Q: The target is the toxin HicA from Eubacteriales, or possibly one domain of it: MSTFIKFLLRLCRGPISNDISFDDMSRFLKSIGCSMRKKSGGSHRHFKHPDYEKTITLMENTAIRRYQINDVRELLEHLDMCPEEEE

The starting binder is a nanobody: QVQLVESGGGLVRTGGSLRLSCAASGSDVRGNNKKWYRQAPGLQREWIATIYIRDAVLYASSVEGRFTGSRENEETVYLYLNNLEPEDTAVYYCEVRDPRSGLTYWGQGTQVTVSS

Modelled complex:
């Protein structure tokens, strides 16, 4: 199973991890087509996907929080990237 | 307008192999994830694989290790079916979703029949 798929499944399923780094999340978001913008000042980083209306905002110098992971999960569900549960 | 065309189905013996293809047209969905489903007679449609960007593929446990998905380009994905068993007999469908419109597109399907 690829690193991309392992990371995707962590975001889509199961308990929310609290050990996801900004760098790993940034790399993942870019890999699925997001572009990152740094607005003036601060540690805010804005990720935009061309097929999604909302902007994902992360903080470069801060650990990824639960609500930010939920925002990414919502993006993934919108992009039809989260697998259905098997039965 | 989006169109999906599956091909490559046929009749094979147990243990045989087939390559299915799905060609998607329409600029709105060319680079999107493409999913493979199958439906055997009397059963619900079953997800079997999702082909993401590049070479990333997620498989259902029922087919992992026997089926291999790949992307040739933005328009075309393949599903290689190996070590086929009679229970793999089904119509195989390709699916793509346009997240901007919310519409889901299906091909007409390609029949795979595995004889003992």

Where do they meet?

A: With each chain numbered sequentially, not by an antibody scheme, the binder's CDR2 covers a hydrophobic patch formed by target Phe4, Ile5, Leu8, Leu9, Ile32, Met81 and Pro83. CDR3 meets target Asp51, His78, Leu79 and Asp80. Binder Lys35 also pairs with that Asp80, and the framework reaches target Glu86. All structures and effects on binding here are computed, not measured.

Q: The first round combines p.Asn33Ile, p.Ile53Val and p.Arg100Glu. Binder Asn33 grazes target Leu79, Asp80 and Met81, Ile53 rests on target Ile32, and Arg100 forms a salt bridge with target Asp51. Do these mutations weaken binding?

A: Yes, they are predicted to. Ile33 gains packing against target Met81, but Val53 only brushes the target, and Glu100 puts a negative charge beside Asp51. Repulsion is a plausible cause, though it isn't isolated.

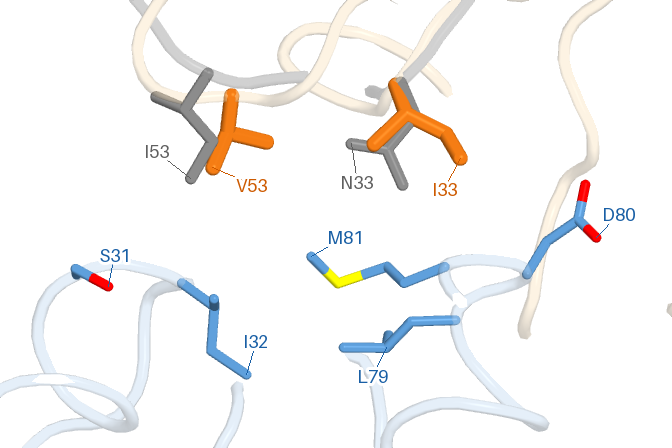
Mutations p.Asn33Ile and p.Ile53Val, old side chains gray and new ones orange, with target Ser31, Ile32, Leu79, Asp80 and Met81 in blue. Throughout, dashed lines are the polar contacts of just the one model drawn; the text follows the consensus of the predictions, so the two can differ.

Q: Next come p.Ile53Leu, p.Leu58Ser and p.Pro99Glu. Ile53 meets target Ile32, Leu58 covers target Ile5, Leu9 and Pro83, and Pro99 lies against target Asp51, His78 and Leu79. If I ordered this variant, should I expect better or worse binding?

A: Far worse; the prediction finds no reliable bound arrangement. Serine probably gives up hydrophobic packing, while glutamate brings an acid toward target Asp51.

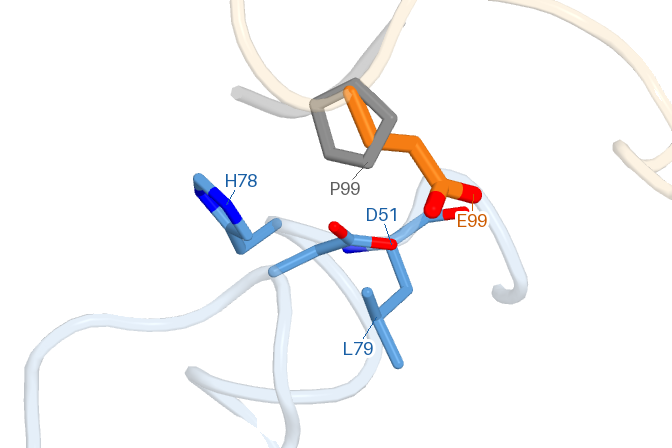
Mutation p.Pro99Glu with target Asp51, His78 and Leu79.

Q: Does p.Leu103Thr, at a CDR3 position with no lasting target contact, favour or disfavour binding?

A: It does neither in the model. Threonine makes no steady contact either, so leucine stays.

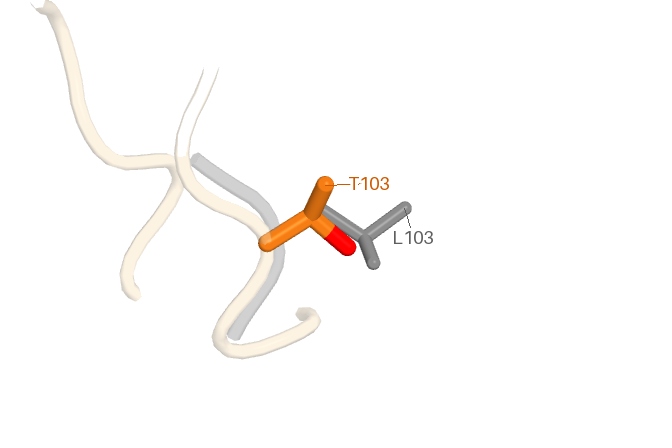
Mutation p.Leu103Thr on the binder.

Q: Does p.Ile53Met, at the contact with target Ile32, improve binding, or is it a liability?

A: Neither; it's predicted to be neutral and isn't kept. Methionine leans on the same residue, apparently an even hydrophobic exchange.

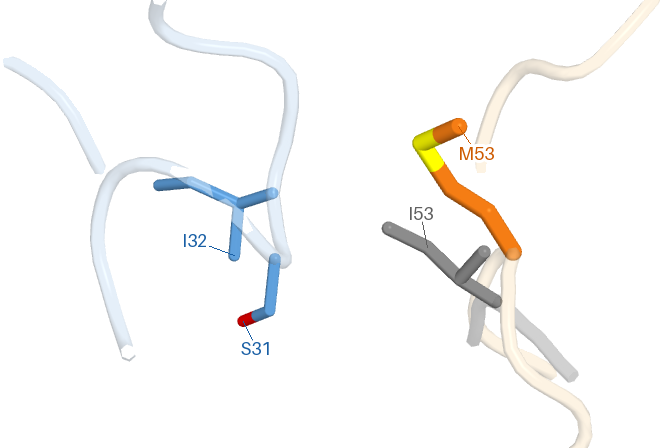
Mutation p.Ile53Met with target Ser31 and Ile32.

Q: Is p.Leu58Val, which shortens the side chain over target Ile5, Leu9 and Pro83, an improvement or a regression?

A: A predicted regression. Valine keeps Ile5 and Pro83 but loses Leu9. That loss seems to outweigh new contacts from binder Lys35 and Trp47 to target Glu84.

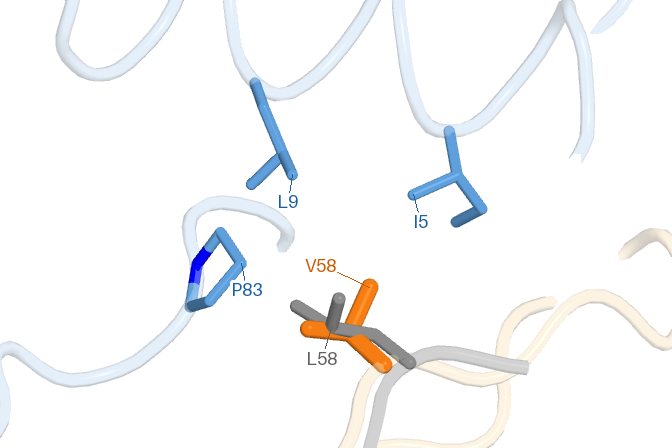
Mutation p.Leu58Val with target Ile5, Leu9 and Pro83.

Q: Take p.Tyr52Arg, p.Leu58Ser and p.Pro99Ile. Tyr52, in CDR2, nestles among target Phe4, Ile5, Leu8 and Met81 and hydrogen-bonds to the Met81 backbone. Leu58 shares that patch, and Pro99 sits by target His78. Does this set weaken binding?

A: Yes, severely in the prediction, which can't place the binder with confidence. Putting charged and polar side chains on the hydrophobic patch is a likely cause, but Ile99 may contribute.

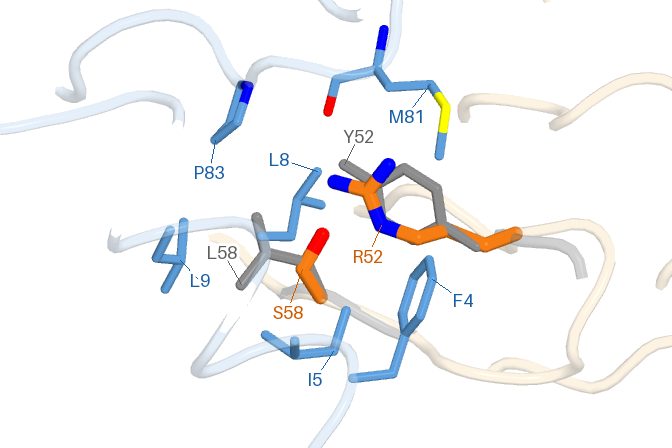
Mutations p.Tyr52Arg and p.Leu58Ser, overlaid on the earlier pose, with target Phe4, Ile5, Leu8, Leu9, Met81 and Pro83.

Q: With p.Leu58Ile, the residue over target Ile5, Leu9 and Pro83 keeps its size. Would that variant bind better or worse than the running best?

A: Worse; modelled binding drops. As with valine, target Leu9 is lost while binder Lys35 gains a salt bridge to target Glu84. Both replacements branch close to the backbone, suggesting that shape and reach matter here.

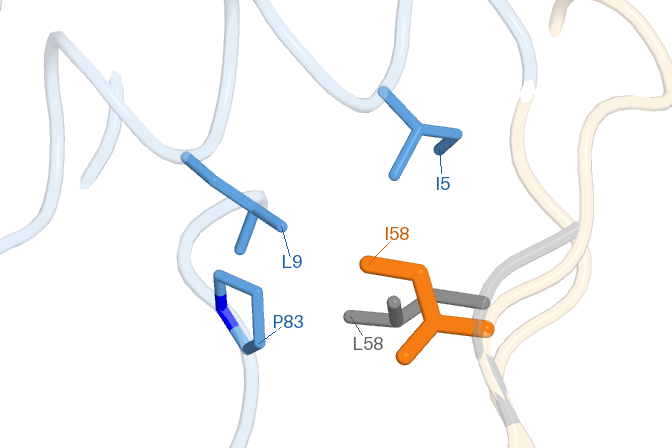
Mutation p.Leu58Ile with target Ile5, Leu9 and Pro83.

Q: Comment on p.Arg100Pro, which replaces the CDR3 arginine paired with target Asp51.

A: It's predicted to disfavour binding. Proline still touches Asp51 but can't form the salt bridge, and binder Pro99 loses its own contact there. The missing charge and a more constrained loop may both count.

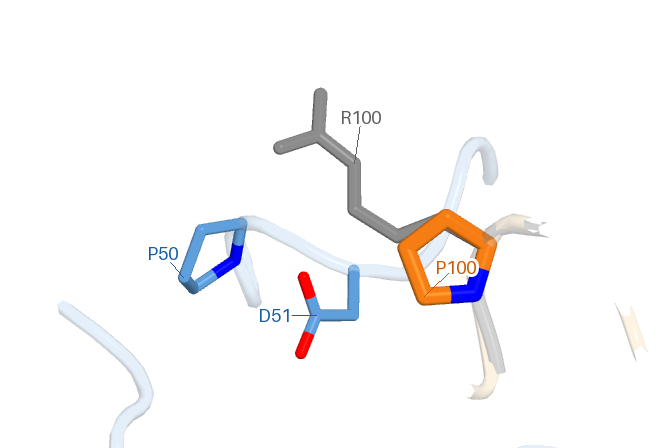
Mutation p.Arg100Pro with target Pro50 and Asp51.

Q: Now p.Glu95Ser, p.Pro99Tyr and p.Arg100Leu, all in CDR3. Glu95 sits near the like-charged target Asp80, and the other two touch target Asp51. Is the combination a gain or a liability?

A: Neither; it computes as neutral and is set aside. Ser95 and Leu100 make no steady contact, while Tyr99 lies against target Asp51 and Leu79 and hydrogen-bonds to the latter's backbone. That bond, or relief of the repulsion, may offset the lost salt bridge.

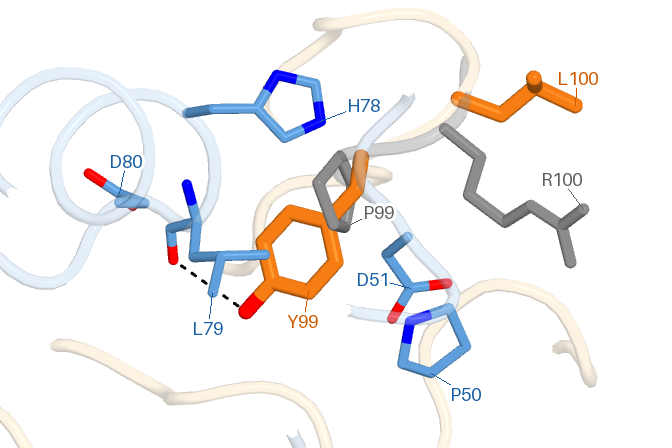
Mutations p.Pro99Tyr and p.Arg100Leu with target Pro50, Asp51, His78, Leu79 and Asp80.

Q: What about p.Ile53Trp, p.Leu58Val and p.Arg97Glu? The first two positions cover the hydrophobic patch, while Arg97 rests on target Asp80 and bonds to the target's His78 backbone. Improvement or regression?

A: A large predicted regression, with no trustworthy pose. Val58 is already unfavourable alone, and an acid near Asp80 or the bulk of tryptophan could add to that.

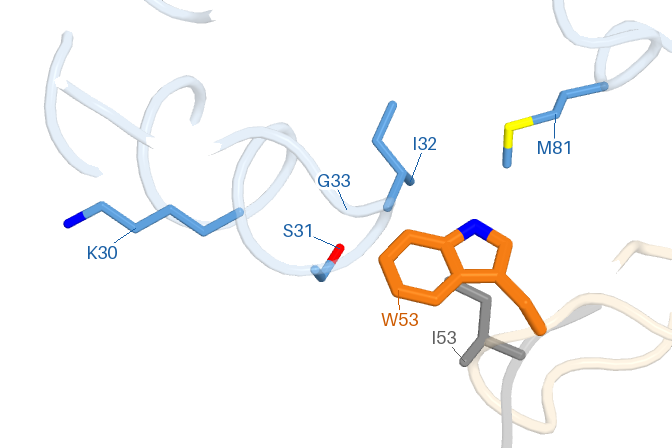
Mutation p.Ile53Trp, overlaid on the earlier pose, with target Lys30, Ser31, Ile32, Gly33 and Met81.

Q: On its own, p.Tyr52Asp removes the ring lying among target Phe4, Ile5, Leu8 and Met81. Does it weaken binding?

A: Yes, predicted binding falls sharply, and no convincing complex emerges. This single change points to Tyr52 as an anchor. A short, charged side chain is presumably a poor partner for so nonpolar a surface.

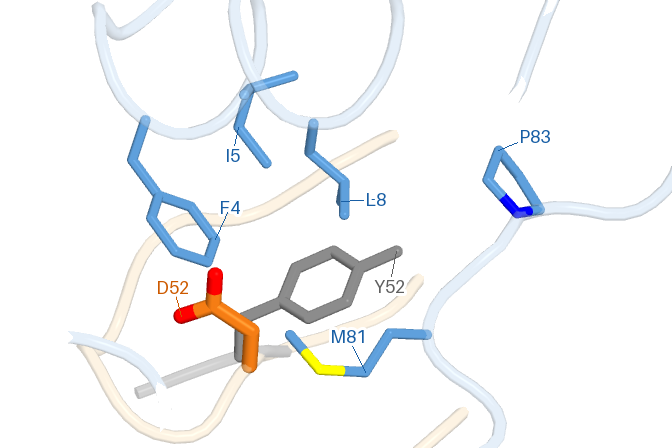
Mutation p.Tyr52Asp, overlaid on the earlier pose, with target Phe4, Ile5, Leu8, Met81 and Pro83.

Q: I'm weighing an order for p.Tyr59Ser, where the CDR2 tyrosine just skims target Glu86. Better or worse?

A: Neither, it's expected to bind about the same. The faint contact disappears at little apparent cost, and the starting design remains the running best.

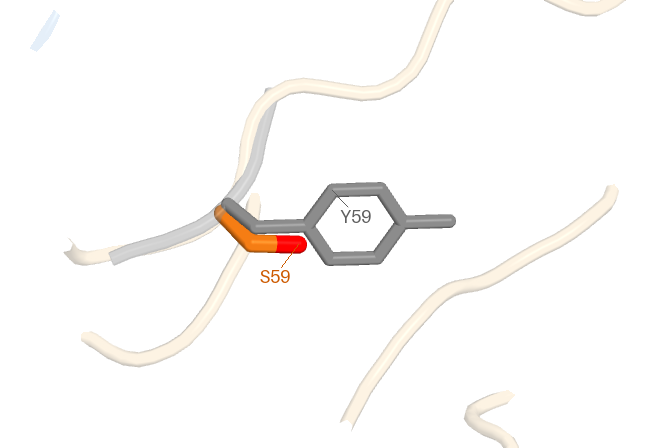
Mutation p.Tyr59Ser on the binder.

Q: The next round joins p.Asn32Arg and p.Asn33Pro in CDR1 with p.Ile53Met. Binder Asn32 has no steady partner, Asn33 grazes target Leu79 to Met81, and Ile53 meets target Ile32. Do they favour or disfavour binding?

A: They favour it in the prediction, and all three enter the running best. Arg32 lies against target Leu79 and hydrogen-bonds to its backbone, Pro33 brushes target Met81, and Met53 shifts to target Phe4. Since Met53 alone is neutral, the CDR1 changes probably matter, separately or in concert with it.

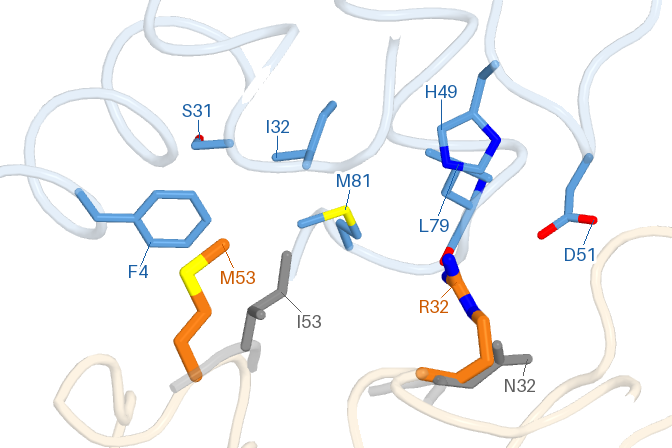
Mutations p.Ile53Met and p.Asn32Arg with target residues including Phe4, Ile32, Leu79 and Met81.

Q: On that background, p.Arg97Tyr replaces the arginine touching target Asp80 and the His78 backbone. Does it help, or is it a liability?

A: It improves computed binding and is carried forward. Tyrosine stays against Asp80, although binder positions 97 and 99 both lose their hydrogen bonds to target His78. The contacts don't explain the gain.

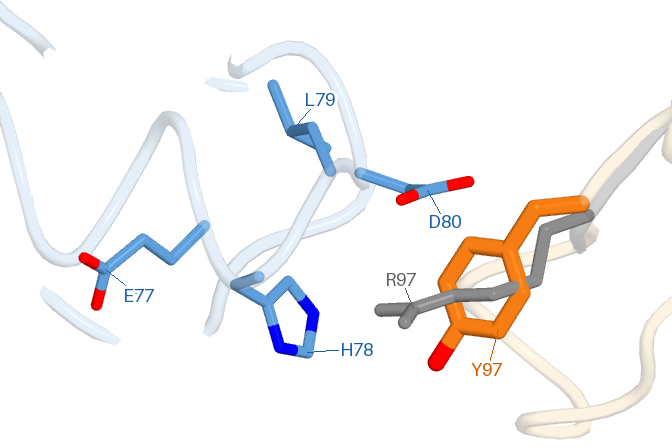
Mutation p.Arg97Tyr with target Glu77, His78, Leu79 and Asp80.

Q: Is p.Arg54Glu, a charge reversal at a CDR2 position without steady target contact, an improvement or a regression?

A: Neither; it's modelled on par and isn't adopted. Glutamate also finds no partner. Binder Arg100 loses some packing against target Asp51, seemingly without consequence.

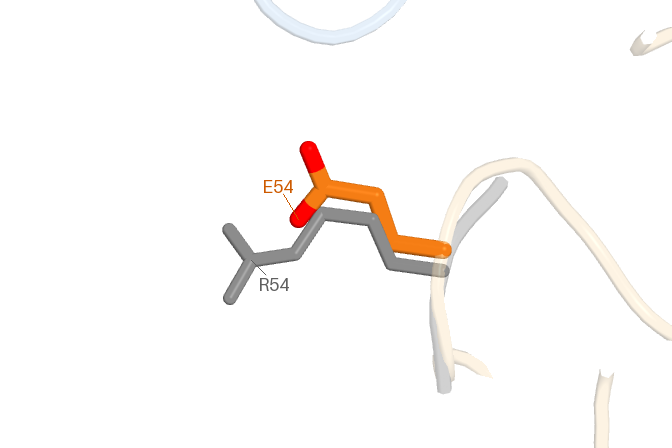
Mutation p.Arg54Glu on the binder.

Q: Does p.Tyr97Trp, enlarging the ring against target Asp80, weaken binding?

A: Yes, by prediction it does. Tryptophan keeps Asp80, adds target Leu79 and restores the bond to the target's His78 backbone, so the contacts alone don't account for the drop. The larger ring may fit less comfortably.

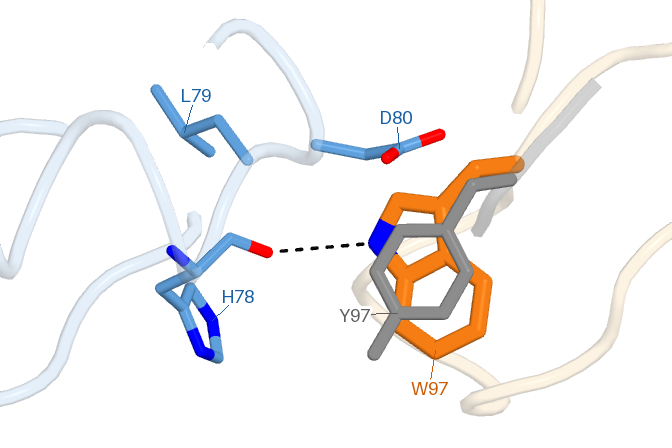
Mutation p.Tyr97Trp with target His78, Leu79 and Asp80.

Q: Suppose I order p.Tyr52Trp, p.Ala56Leu and p.Tyr59Ile together. Tyr52 sits in the hydrophobic patch, Ala56 touches target Phe4 and Ile5, and Tyr59 skims target Glu86. Better or worse than the running best?

A: Far worse, according to the model. Trp52 keeps the backbone bond but trades packing on target Phe4 and Met81 for Pro83. Leu56 and Ile59 keep their predecessors' contacts. Two larger residues may crowd the patch, though no one mutation can be blamed.

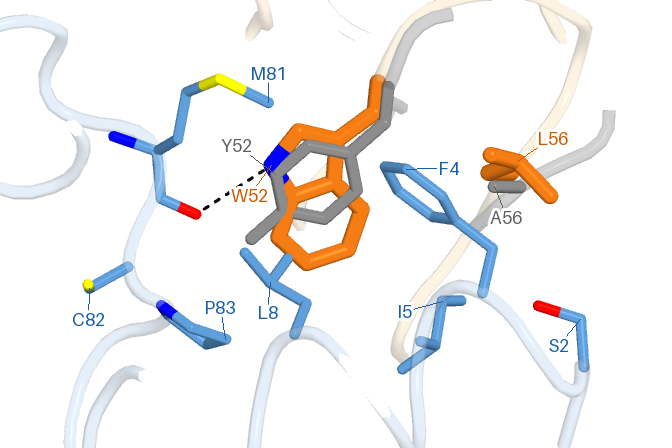
Mutations p.Tyr52Trp and p.Ala56Leu with target residues including Phe4, Ile5, Leu8, Met81 and Pro83.

Q: Comment on p.Lys35Asn, p.Tyr97Lys and p.Pro99Arg. Lys35, in CDR1, now bridges target Asp80 and Glu84, Tyr97 rests on that Asp80, and Pro99 touches target Asp51 and Leu79.

A: They strongly disfavour predicted binding. Asn35 loses both salt bridges, and Lys97 touches Asp80 without forming one. Arg99 pairs with Asp51, but binder Arg100 loses its hold there. Positive charge seems to need precise placement, even on an acidic surface.

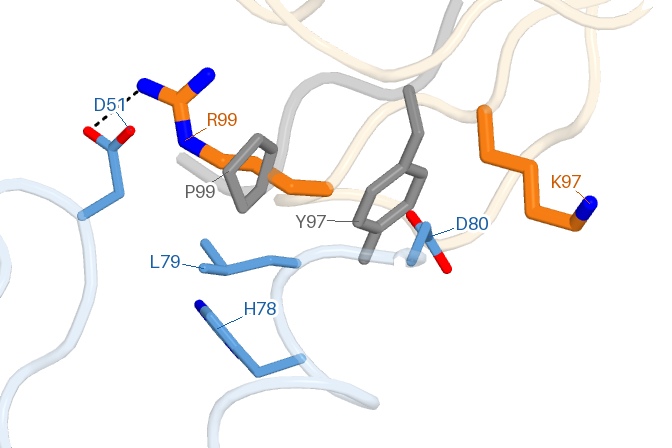
Mutations p.Pro99Arg and p.Tyr97Lys with target Asp51, His78, Leu79 and Asp80.

Q: In the running best, Leu58 touches target Ile5 and Pro83. Does p.Leu58Tyr improve binding, or is it a liability?

A: It improves predicted binding and is kept. Tyrosine holds both contacts, reaches target Leu9 and hydrogen-bonds to target Arg13. Its length and polar tip plausibly supply what valine and isoleucine can't.

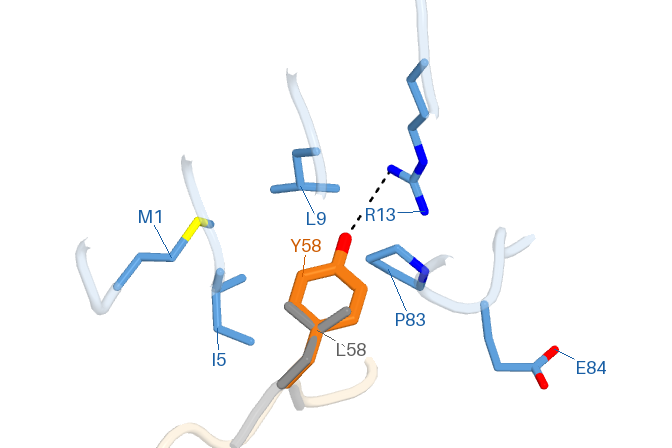
Mutation p.Leu58Tyr with target residues including Ile5, Leu9, Arg13 and Pro83.

Q: Which design is best overall?

A: The one carrying p.Asn32Arg, p.Asn33Pro, p.Ile53Met, p.Leu58Tyr and p.Arg97Tyr. Its interface is confidently modelled, and it's predicted to bind far better than the start. Its sequence is: QVQLVESGGGLVRTGGSLRLSCAASGSDVRGRPKKWYRQAPGLQREWIATIYMRDAVYYASSVEGRFTGSRENEETVYLYLNNLEPEDTAVYYCEVYDPRSGLTYWGQGTQVTVSS

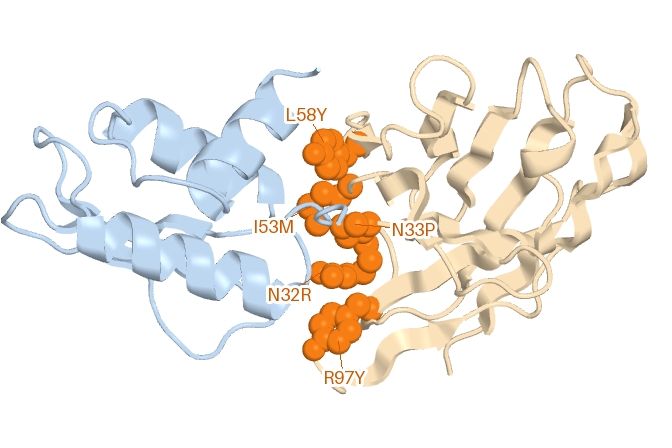
The whole final complex, target pale blue and binder pale orange, with side chains that differ from the start as orange spheres.

Q: So what does this target want from a binder?

A: On the hydrophobic patch, the predictions favour two binder tyrosines: Tyr52 among target Phe4, Ile5, Leu8 and Met81, and Tyr58 extending to target Leu9 and Arg13. Beside them, binder position 53 accepts isoleucine or methionine, and Ala56 stays small.

Around the acidic loops, they favour binder Lys35 paired with target Asp80 and Glu84, Arg100 paired with target Asp51, and tyrosine over arginine or tryptophan at 97. Binder Pro99 and Arg32 meet target Leu79, though Arg32 is supported only together with Pro33 and Met53. Framework residues add contacts to target Glu84 and Glu86.

They argue against aspartate at binder position 52, valine or isoleucine at 58, and proline at 100. Less certainly, because those mutations come in groups, they also disfavour extra bulk at 52 and 56 and new acids facing target Asp51 or Asp80.